The target was an archaeal SAM-dependent methyltransferase.

Target sequence: MPDEIATLYRIGTVVSVEGDLSTIRVEPDYVDGLYRIDTADYLDILFWIPLDRGVLRVHPHGDPERKLRGVFSTRSPVRPNPIGLTRVKLVSHDGATIVVRGLDALIDTAVVDIKIGEGPTHGN

Starting nanobody, numbered sequentially along the chain: QVQLQESGGGLVQAGGSLRLSCAASGSDGDFLYETWYRQAPGKQREWVATMVSGEYIGYASSVEGRFTLSRDNAKNTVYLQMNSLKPEDTAVYYCNLVSRKGNYWGQGTQVTVSS

Predicted structure:
């Protein structure tokens, strides 16, 4: 049986998507966590992907029979805990709301954590 | 408004093949995830396969090696090729397409595999 260890809380929600911009509204209980978020240029957004439990091995697209990889050696959301992790540019912050560029999450997606990133997705 | 139509189901003998199609209309075609689920009567819905935005394909262990997921971008259509079918593959198959703007489901297509 799987070992259940903790409860995840929705700390925010993707409330709108416009072009490459997404708006996240942080839940009232967690808004204080945005204190001084404006000092960061980049954030890591962790969010829950609406998939059922996946597998431990996946095929890279284009050759599904030859390049099988374990899911932990990939960024595939088809995994035991379908947590997405995407580095985004922080565009603005106002109260409970942040606007970010580059988030690949569905509108109404549950955000489960936000962390400061230290540069663009590719670095130098 | 995005609408999905599954097709290609039917009755087939064990060992046979079917190809399911999921055609999307009213969409820009920028899907993040393209998934097939199935549900047999009295059972919970079961994940079958997911294609992740051209990067990865994953299959449930029960169908690995027998089912192949693919996409025709020109037709905005996702396919599930099902080979070596078994009676336990009998179910209603549902297409699920997820974009940044929405999570879309088809109405289902019945697959029945006779022994």
């Amino acid at each position: 049986m799987p070992d259940e260890i903790a409860t995840l809380y929705r700390i925010g929600t993707v409330v709108s998507v416009e072009g490459d911009l997404s708006t996240i509204r942080v839940e009232p209980d967690y808004v204080d966590g945005l204190y001084r978020i404006d000092t960061a240029d980049y954030l890591d957004i962790l969010f829950w992907i609406p998939l059922d439990r996946g597998v431990l091995r996946v095929h890279p697209h284009g050759d599904p029979e030859r390049k099988l990889r374990g899911v932990f050696s990939t960024r595939s959301p088809v995994r035991p805990n379908p947590i997405g992790l995407t580095r985004v540019k922080l565009v603005s912050h106002d109260g409970a709301t942040i606007v970010v560029r580059g988030l690949d999450a569905l509108i109404d997606t549950a955000v489960v954590d936000i962390k400061i990133g230290e540069g663009p997705t590719h670095g130098n | 408004q995005v609408q999905l139509q599954e097709s290609g189901g039917g009755l087939v003998q064990a060992g046979g093949s079917l190809r399911l199609s999921c055609a999307a209309s009213g969409s820009d075609g920028d899907f993040l995830y393209e998934t097939w689920y199935r549900q047999a009567p009295g059972k919970q819905r079961e994940w079958v396969a997911t294609m992740v935005s051209g990067e990865y394909i994953g299959y449930a262990s029960s169908v690995e090696g027998r089912f192949t997921l693919s996409r025709d971008n020109a037709k905005n259509t996702v396919y599930l090729q099902m080979n070596s079918l078994k009676p336990e593959d009998t179910a209603v198959y549902y297409c699920n397409l997820v974009s940044r703007k929405g999570n879309y489901w088809g109405q289902g297509t019945q697959v029945t595999v006779s022994s």

All structures and changes in binding described here were predicted, and none was measured.

Step 1, with isoleucine in place of the binder's Tyr33 and leucine in place of Glu55, was predicted to impair binding. In CDR1, Tyr33 had rested against target Ile49 and Pro77, while Glu55 in CDR2 had made a backbone hydrogen bond with target His61. The variant could not be placed reliably on the target, so loss of aromatic packing was only a possible cause.

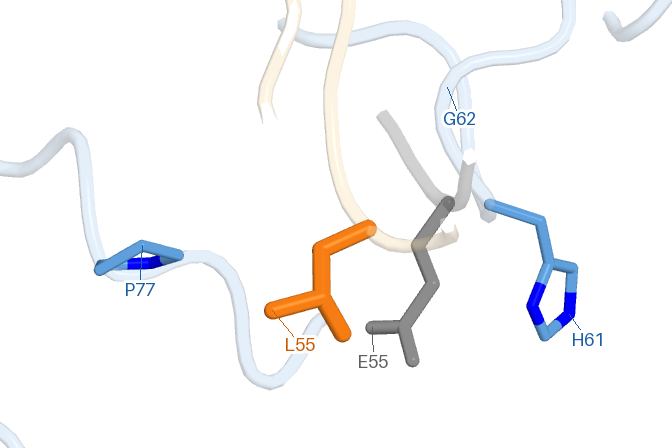
Leucine in place of Glu55 near target His61 and Gly62, with the old side chain gray, the new one orange and target residues blue. In every panel, a dashed line is a polar contact in that particular model; some don't hold up in repeat predictions, and the text doesn't count them.

Step 2 put asparagine in place of Thr50, serine in place of Gly54 and arginine in place of Tyr59, and the modelled variant seemed to bind less strongly than the parent sequence. Of these CDR2 residues, Thr50 had packed against target Val78, Gly54 had grazed target His61, and Tyr59 had leaned on target His59. No dependable complex emerged to show which mutation mattered.

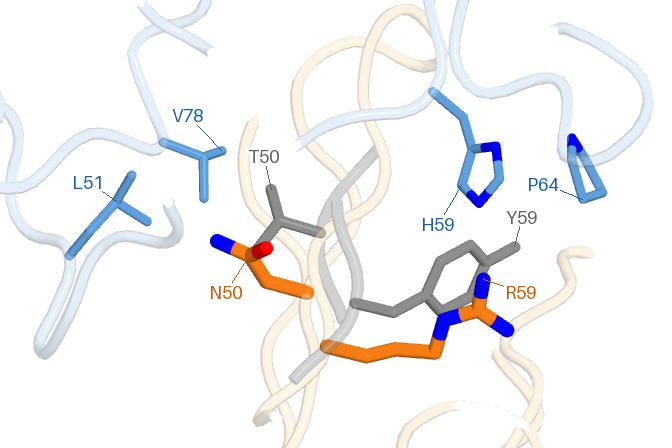
Arginine in place of Tyr59 and asparagine in place of Thr50, with target His59 and Val78.

With glutamine in place of Val98, arginine in place of Lys101 and asparagine in place of Gly102, all in CDR3, step 3 left predicted binding about unchanged. Gln98 still met target Leu106, Arg101 reached target Val17, and Asn102 made no lasting contact. Binder Leu32 traded target Asp104 and Ala105 for Leu106. Gains and losses may have cancelled, and the parent sequence was kept.

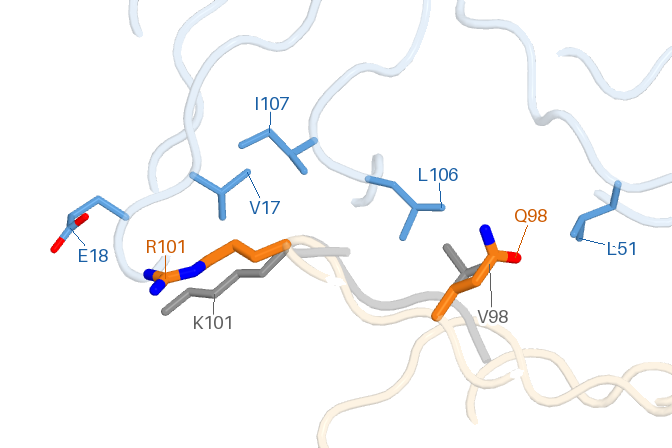
Arginine in place of Lys101 and glutamine in place of Val98, with target Val17 and Leu106.

Step 4 tried asparagine in place of Asp30 and leucine in place of both Ile57 and Tyr59, which improved computed binding. Leu57 kept the backbone hydrogen bond to target His59 and added packing against His59, Gly62 and Pro64, while binder Met51 also reached target Gly62. Leu59 touched the target only lightly, and position 30 in CDR1 had no steady contact before or after. Leucine's shape at 57 plausibly suited this target loop, though it was not tested alone. All three mutations were carried forward.

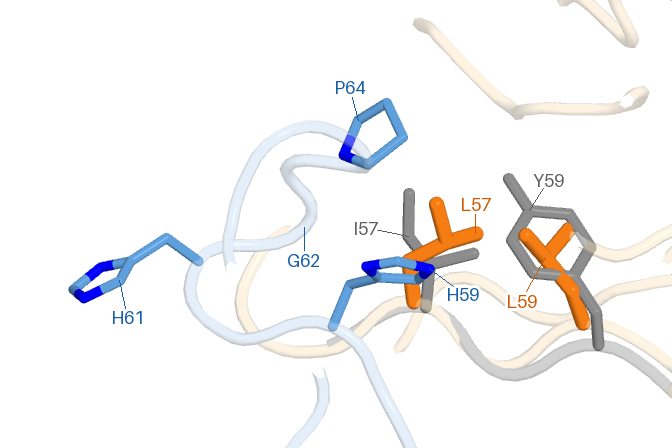
Leucine in place of Ile57 and Tyr59, with target His59, Gly62 and Pro64.

In step 5, the variant with isoleucine in place of both Val52 and Leu57 and tyrosine in place of Leu59 was predicted to bind far less strongly than the new parent sequence. It had no trustworthy pose. Two mutations restored starting residues, giving up the well-packed Leu57, and the third may have crowded target Pro77, against which Val52 had sat.

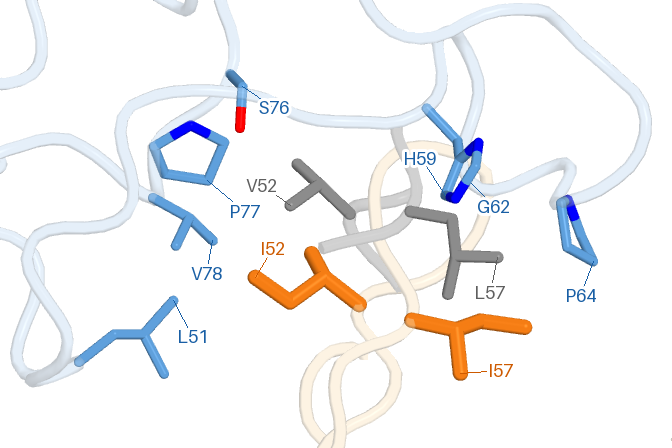
Isoleucine in place of Leu57 and Val52, with target His59, Pro64 and Pro77.

Step 6 put leucine in place of Glu55, serine in place of Leu59 and tryptophan in place of Lys101; if these were made, binding would be expected to suffer badly. Glu55 had bonded through its backbone to target His61 and Gly62, and the other two had only brushed the target. Those contacts did not explain so large a loss, and the variant's placement was uncertain.

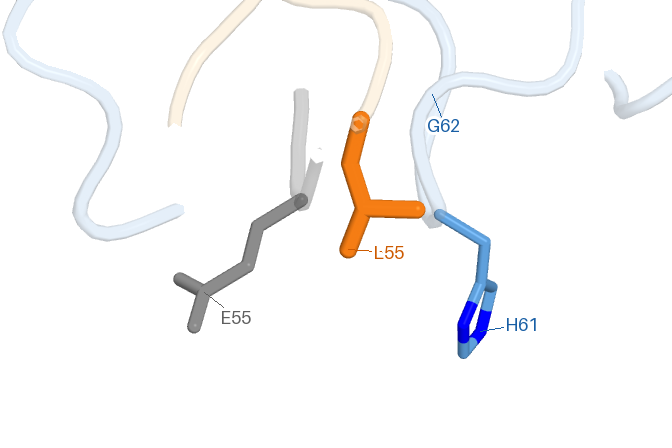
Leucine in place of Glu55, overlaid on the parent's pose beside target His61 and Gly62.

Tryptophan in place of Tyr33 and alanine in place of Gly58, in step 7, strengthened predicted binding. Trp33 kept target Ile49 and Leu51 but let go of Pro77, and Ala58 gained contact with target Val78. Elsewhere, binder Lys101 reached target Val17 and binder Tyr56 lost target Pro60. A broader ring and an added methyl group probably suited these hydrophobic surfaces, although their contributions could not be separated. Both joined the parent sequence.

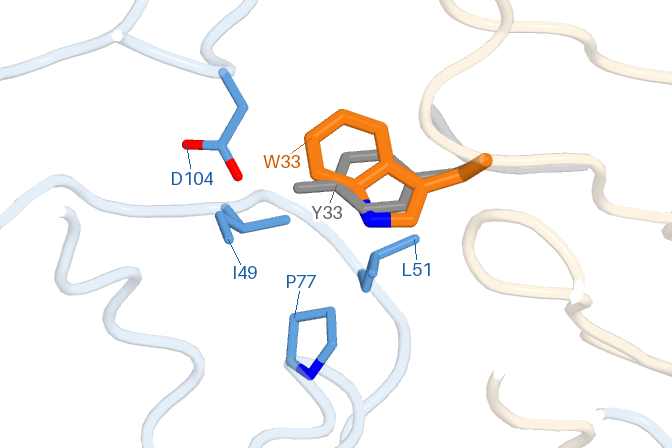
Tryptophan in place of Tyr33, with target Ile49, Leu51 and Pro77.

Step 8 put glycine in place of both Leu57 and Ser99 and histidine in place of Arg100, and the modelled variant seemed to bind much more weakly than the parent sequence. In CDR3, Arg100 had hydrogen-bonded to target Ser22 and the backbones of Gly19, Leu21 and Leu103, a network histidine was probably too short to reproduce. Glycine also removed the side chain at 57 and may have loosened both loops. No reliable pose was found.

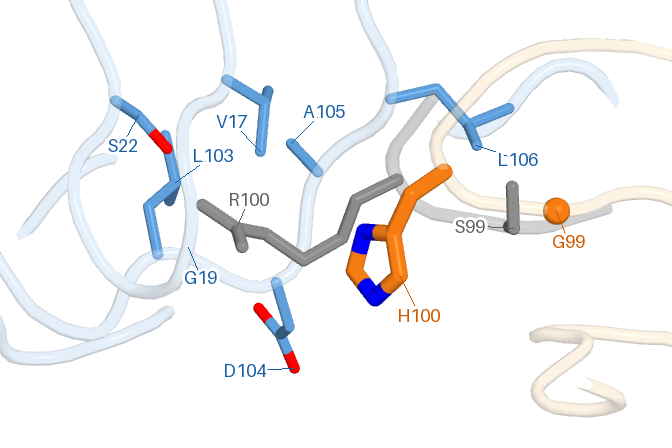
Histidine in place of Arg100 and glycine in place of Ser99, with target Gly19, Ser22, Leu103 and Leu106.

With leucine in place of Gly54 and arginine in place of Ala58, as in step 9, binding would be severely compromised, according to the prediction. Gly54 had shared a backbone hydrogen bond with target Gly62, and Ala58 had fitted against target Val78. Either site may have lacked room for a large side chain, but there was no convincing complex to check.

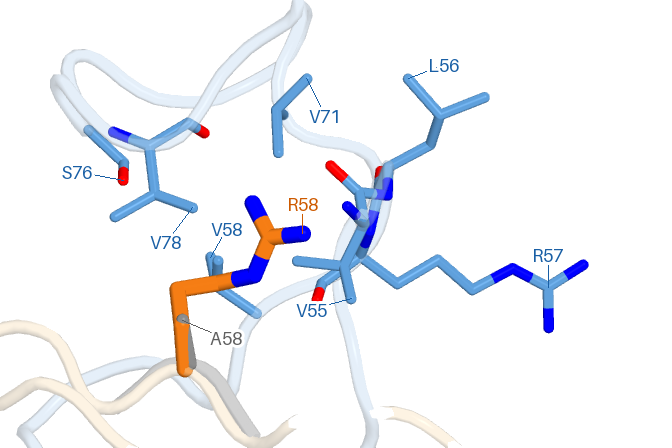
Arginine in place of Ala58, overlaid on the parent's pose near target Val55, Val58 and Val78.

Step 10, with glutamine in place of Tyr56 and valine in place of Ala58, sharply impaired computed binding. In CDR2, Tyr56 had spanned target Val58, Thr74 and Ser76, whereas glutamine lost Thr74. The new valine touched target Val55 and Val58 as well as Val78. That extra contact either reflected crowding or, perhaps, failed to make up for the missing ring.

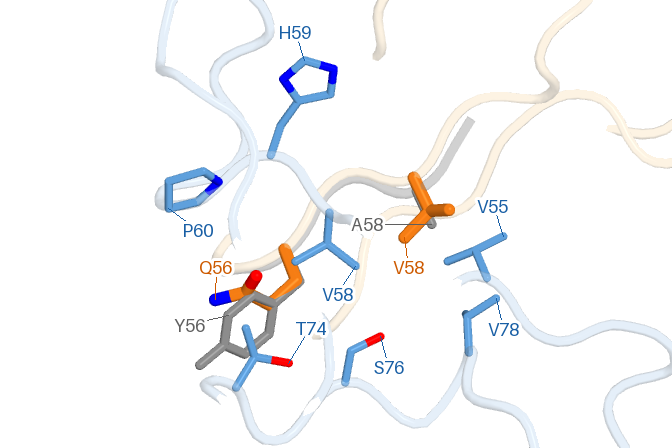
Glutamine in place of Tyr56 and valine in place of Ala58, with target Val58, Thr74, Ser76 and Val78.

The step 11 variant had threonine in place of Glu55, leucine in place of Tyr56 and histidine in place of Leu57, and its predicted binding was far weaker than that of the parent sequence. The backbone hydrogen bonds survived. However, Leu56 exchanged target Val58 and Thr74 for Pro60, and His57 lost target Pro64. Backbone pairing alone was apparently insufficient without well-fitting side chains.

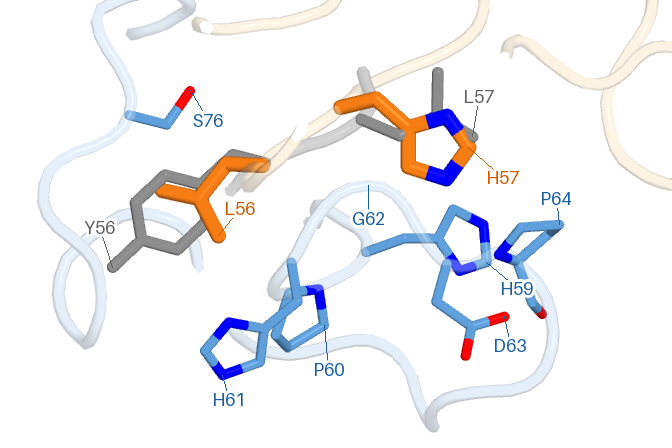
Leucine in place of Tyr56 and histidine in place of Leu57, with target His59, Pro60, Pro64 and Ser76.

Step 12 put phenylalanine in place of Met51 and valine in place of Arg100, which would be expected to compromise binding. Phe51 touched target Gly62 as methionine had. Val100 kept the backbone bond to target Ile107 and packed against Val17, Asp104 and Ala105, but arginine's other hydrogen bonds disappeared. Since a nonpolar side chain cannot make them, their loss seemed the likelier cause.

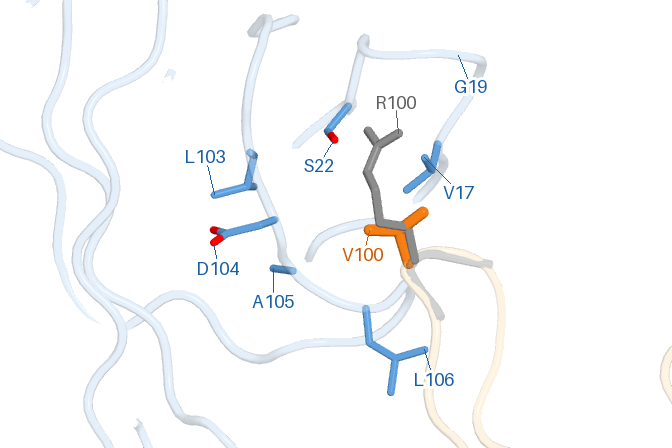
Valine in place of Arg100, with target Val17, Gly19, Ser22 and Leu103.

Histidine in place of Tyr56, lysine in place of Leu59 and glutamine in place of Arg100 greatly impaired predicted binding in step 13. The variant had no well-defined position on the target. Shorter side chains may have weakened both the packing around target Thr74 and the hydrogen bonds around target Ser22.

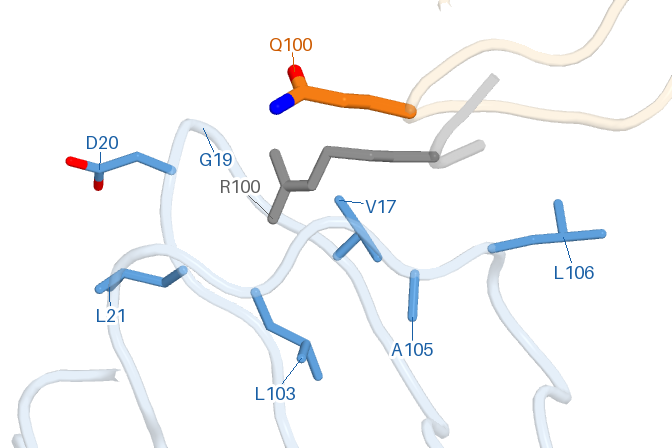
Glutamine in place of Arg100, overlaid on the parent's pose near target Gly19, Leu21 and Leu103.

Step 14 put leucine in place of Gly29, alanine in place of Val52 and isoleucine in place of Val98, and the modelled variant seemed to bind more strongly than the parent sequence. Ala52 still met target Pro77, Ile98 still met target Leu106, and position 29 remained without a steady contact. Binder Tyr56 now reached target Arg75. A smaller residue at 52 may have let CDR2 settle, or isoleucine may have covered Leu106 better; the contacts did not decide this. All three mutations were kept.

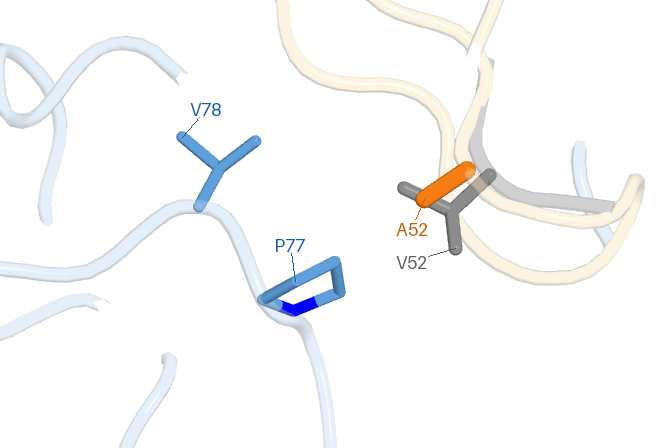
Alanine in place of Val52, with target Pro77 and Val78.

Step 15 put aspartate in place of Glu55, tryptophan in place of Tyr56 and tyrosine in place of Leu59; if these were made, binding would be expected to fall steeply. Asp55 kept its backbone bonds. Trp56 retained tyrosine's packing and added target Pro60, but lacked its hydrogen bond to the backbone of target Arg75. Tyr59 leaned on target His59, while binder Glu64 stopped packing there. Added bulk apparently did not compensate for these losses.

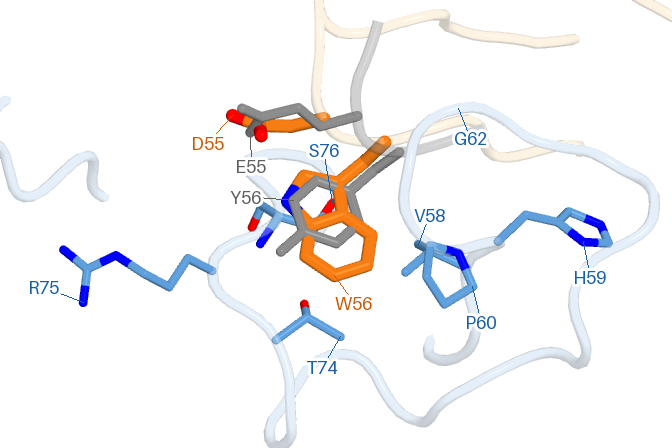
Tryptophan in place of Tyr56 and aspartate in place of Glu55, with target Pro60, Gly62 and Arg75.

Step 16, with isoleucine in place of Leu59 and arginine in place of Lys101, impaired computed binding. Ile59 only skimmed target Val55 and His59, as leucine had, and Arg101 added a hydrogen bond to the backbone of target Val17. Apart from binder Glu64 losing its packing against target His59, the contacts offered little explanation.

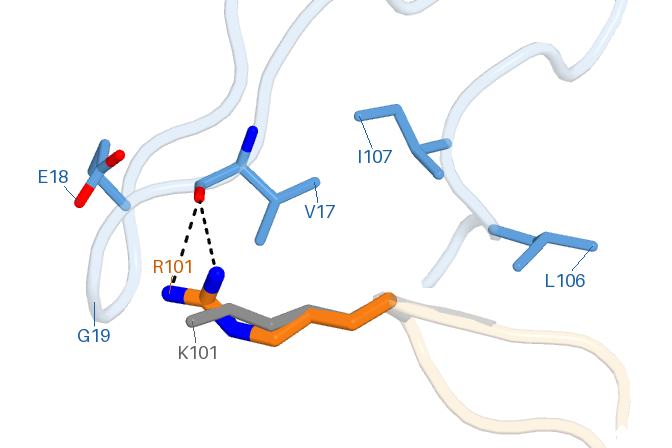
Arginine in place of Lys101, with target Val17, Glu18 and Ile107.

In step 17, the variant with isoleucine in place of Leu57, glutamine in place of Ile98 and asparagine in place of Gly102 was predicted to bind far less strongly than the parent sequence. Ile57 kept leucine's contacts and added target Asp63, and Gln98 stayed on target Leu106. Binder Leu32 lost target Ala105, while binder Trp33 and Trp47 changed partners. The interface may have shifted, but this did not clearly explain the size of the loss, particularly as Gln98 and Asn102 had been tolerated in step 3.

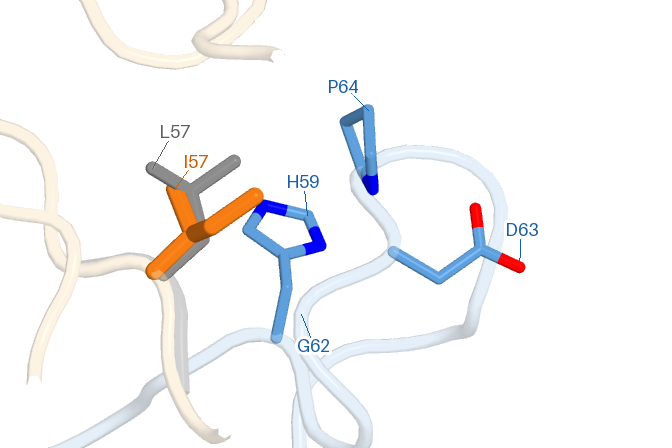
Isoleucine in place of Leu57, with target His59, Gly62, Asp63 and Pro64.

The best design combined the mutations of steps 4, 7 and 14. Its complex was modelled with confidence, and its predicted binding was far better than that of the starting nanobody.

Final sequence: QVQLQESGGGLVQAGGSLRLSCAASGSDLNFLWETWYRQAPGKQREWVATMASGEYLALASSVEGRFTLSRDNAKNTVYLQMNSLKPEDTAVYYCNLISRKGNYWGQGTQVTVSS

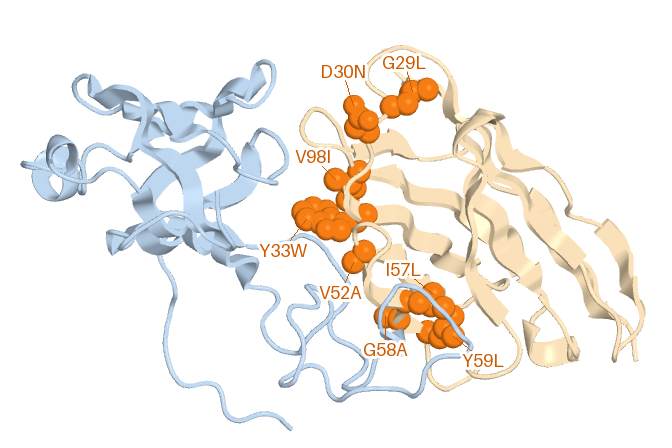
The final complex, with the target pale blue, the binder pale orange and side chains that differ from the start as orange spheres.

The predictions favored a binder whose CDR2 backbone paired with target His59, His61 and Gly62, supported by leucine at 57 and by tyrosine at 56, which offered both a ring and a hydrogen bond. In CDR3 they favored arginine at 100, long and polar enough to reach target Ser22 and the nearby backbone. Hydrophobic packing completed the interface, with Trp33 on target Ile49 and Leu51, Ile98 on target Leu106, and small alanines at 52 and 58 on target Pro77 and Val78.

The changes to avoid were replacing binder Tyr56, Leu57 or Arg100 and adding bulk at 52, 54 or 58. Variants that altered Glu55 or Leu59 also fared worse, for less evident reasons. Because mutations always came in groups, each of these single-position preferences remained an inference.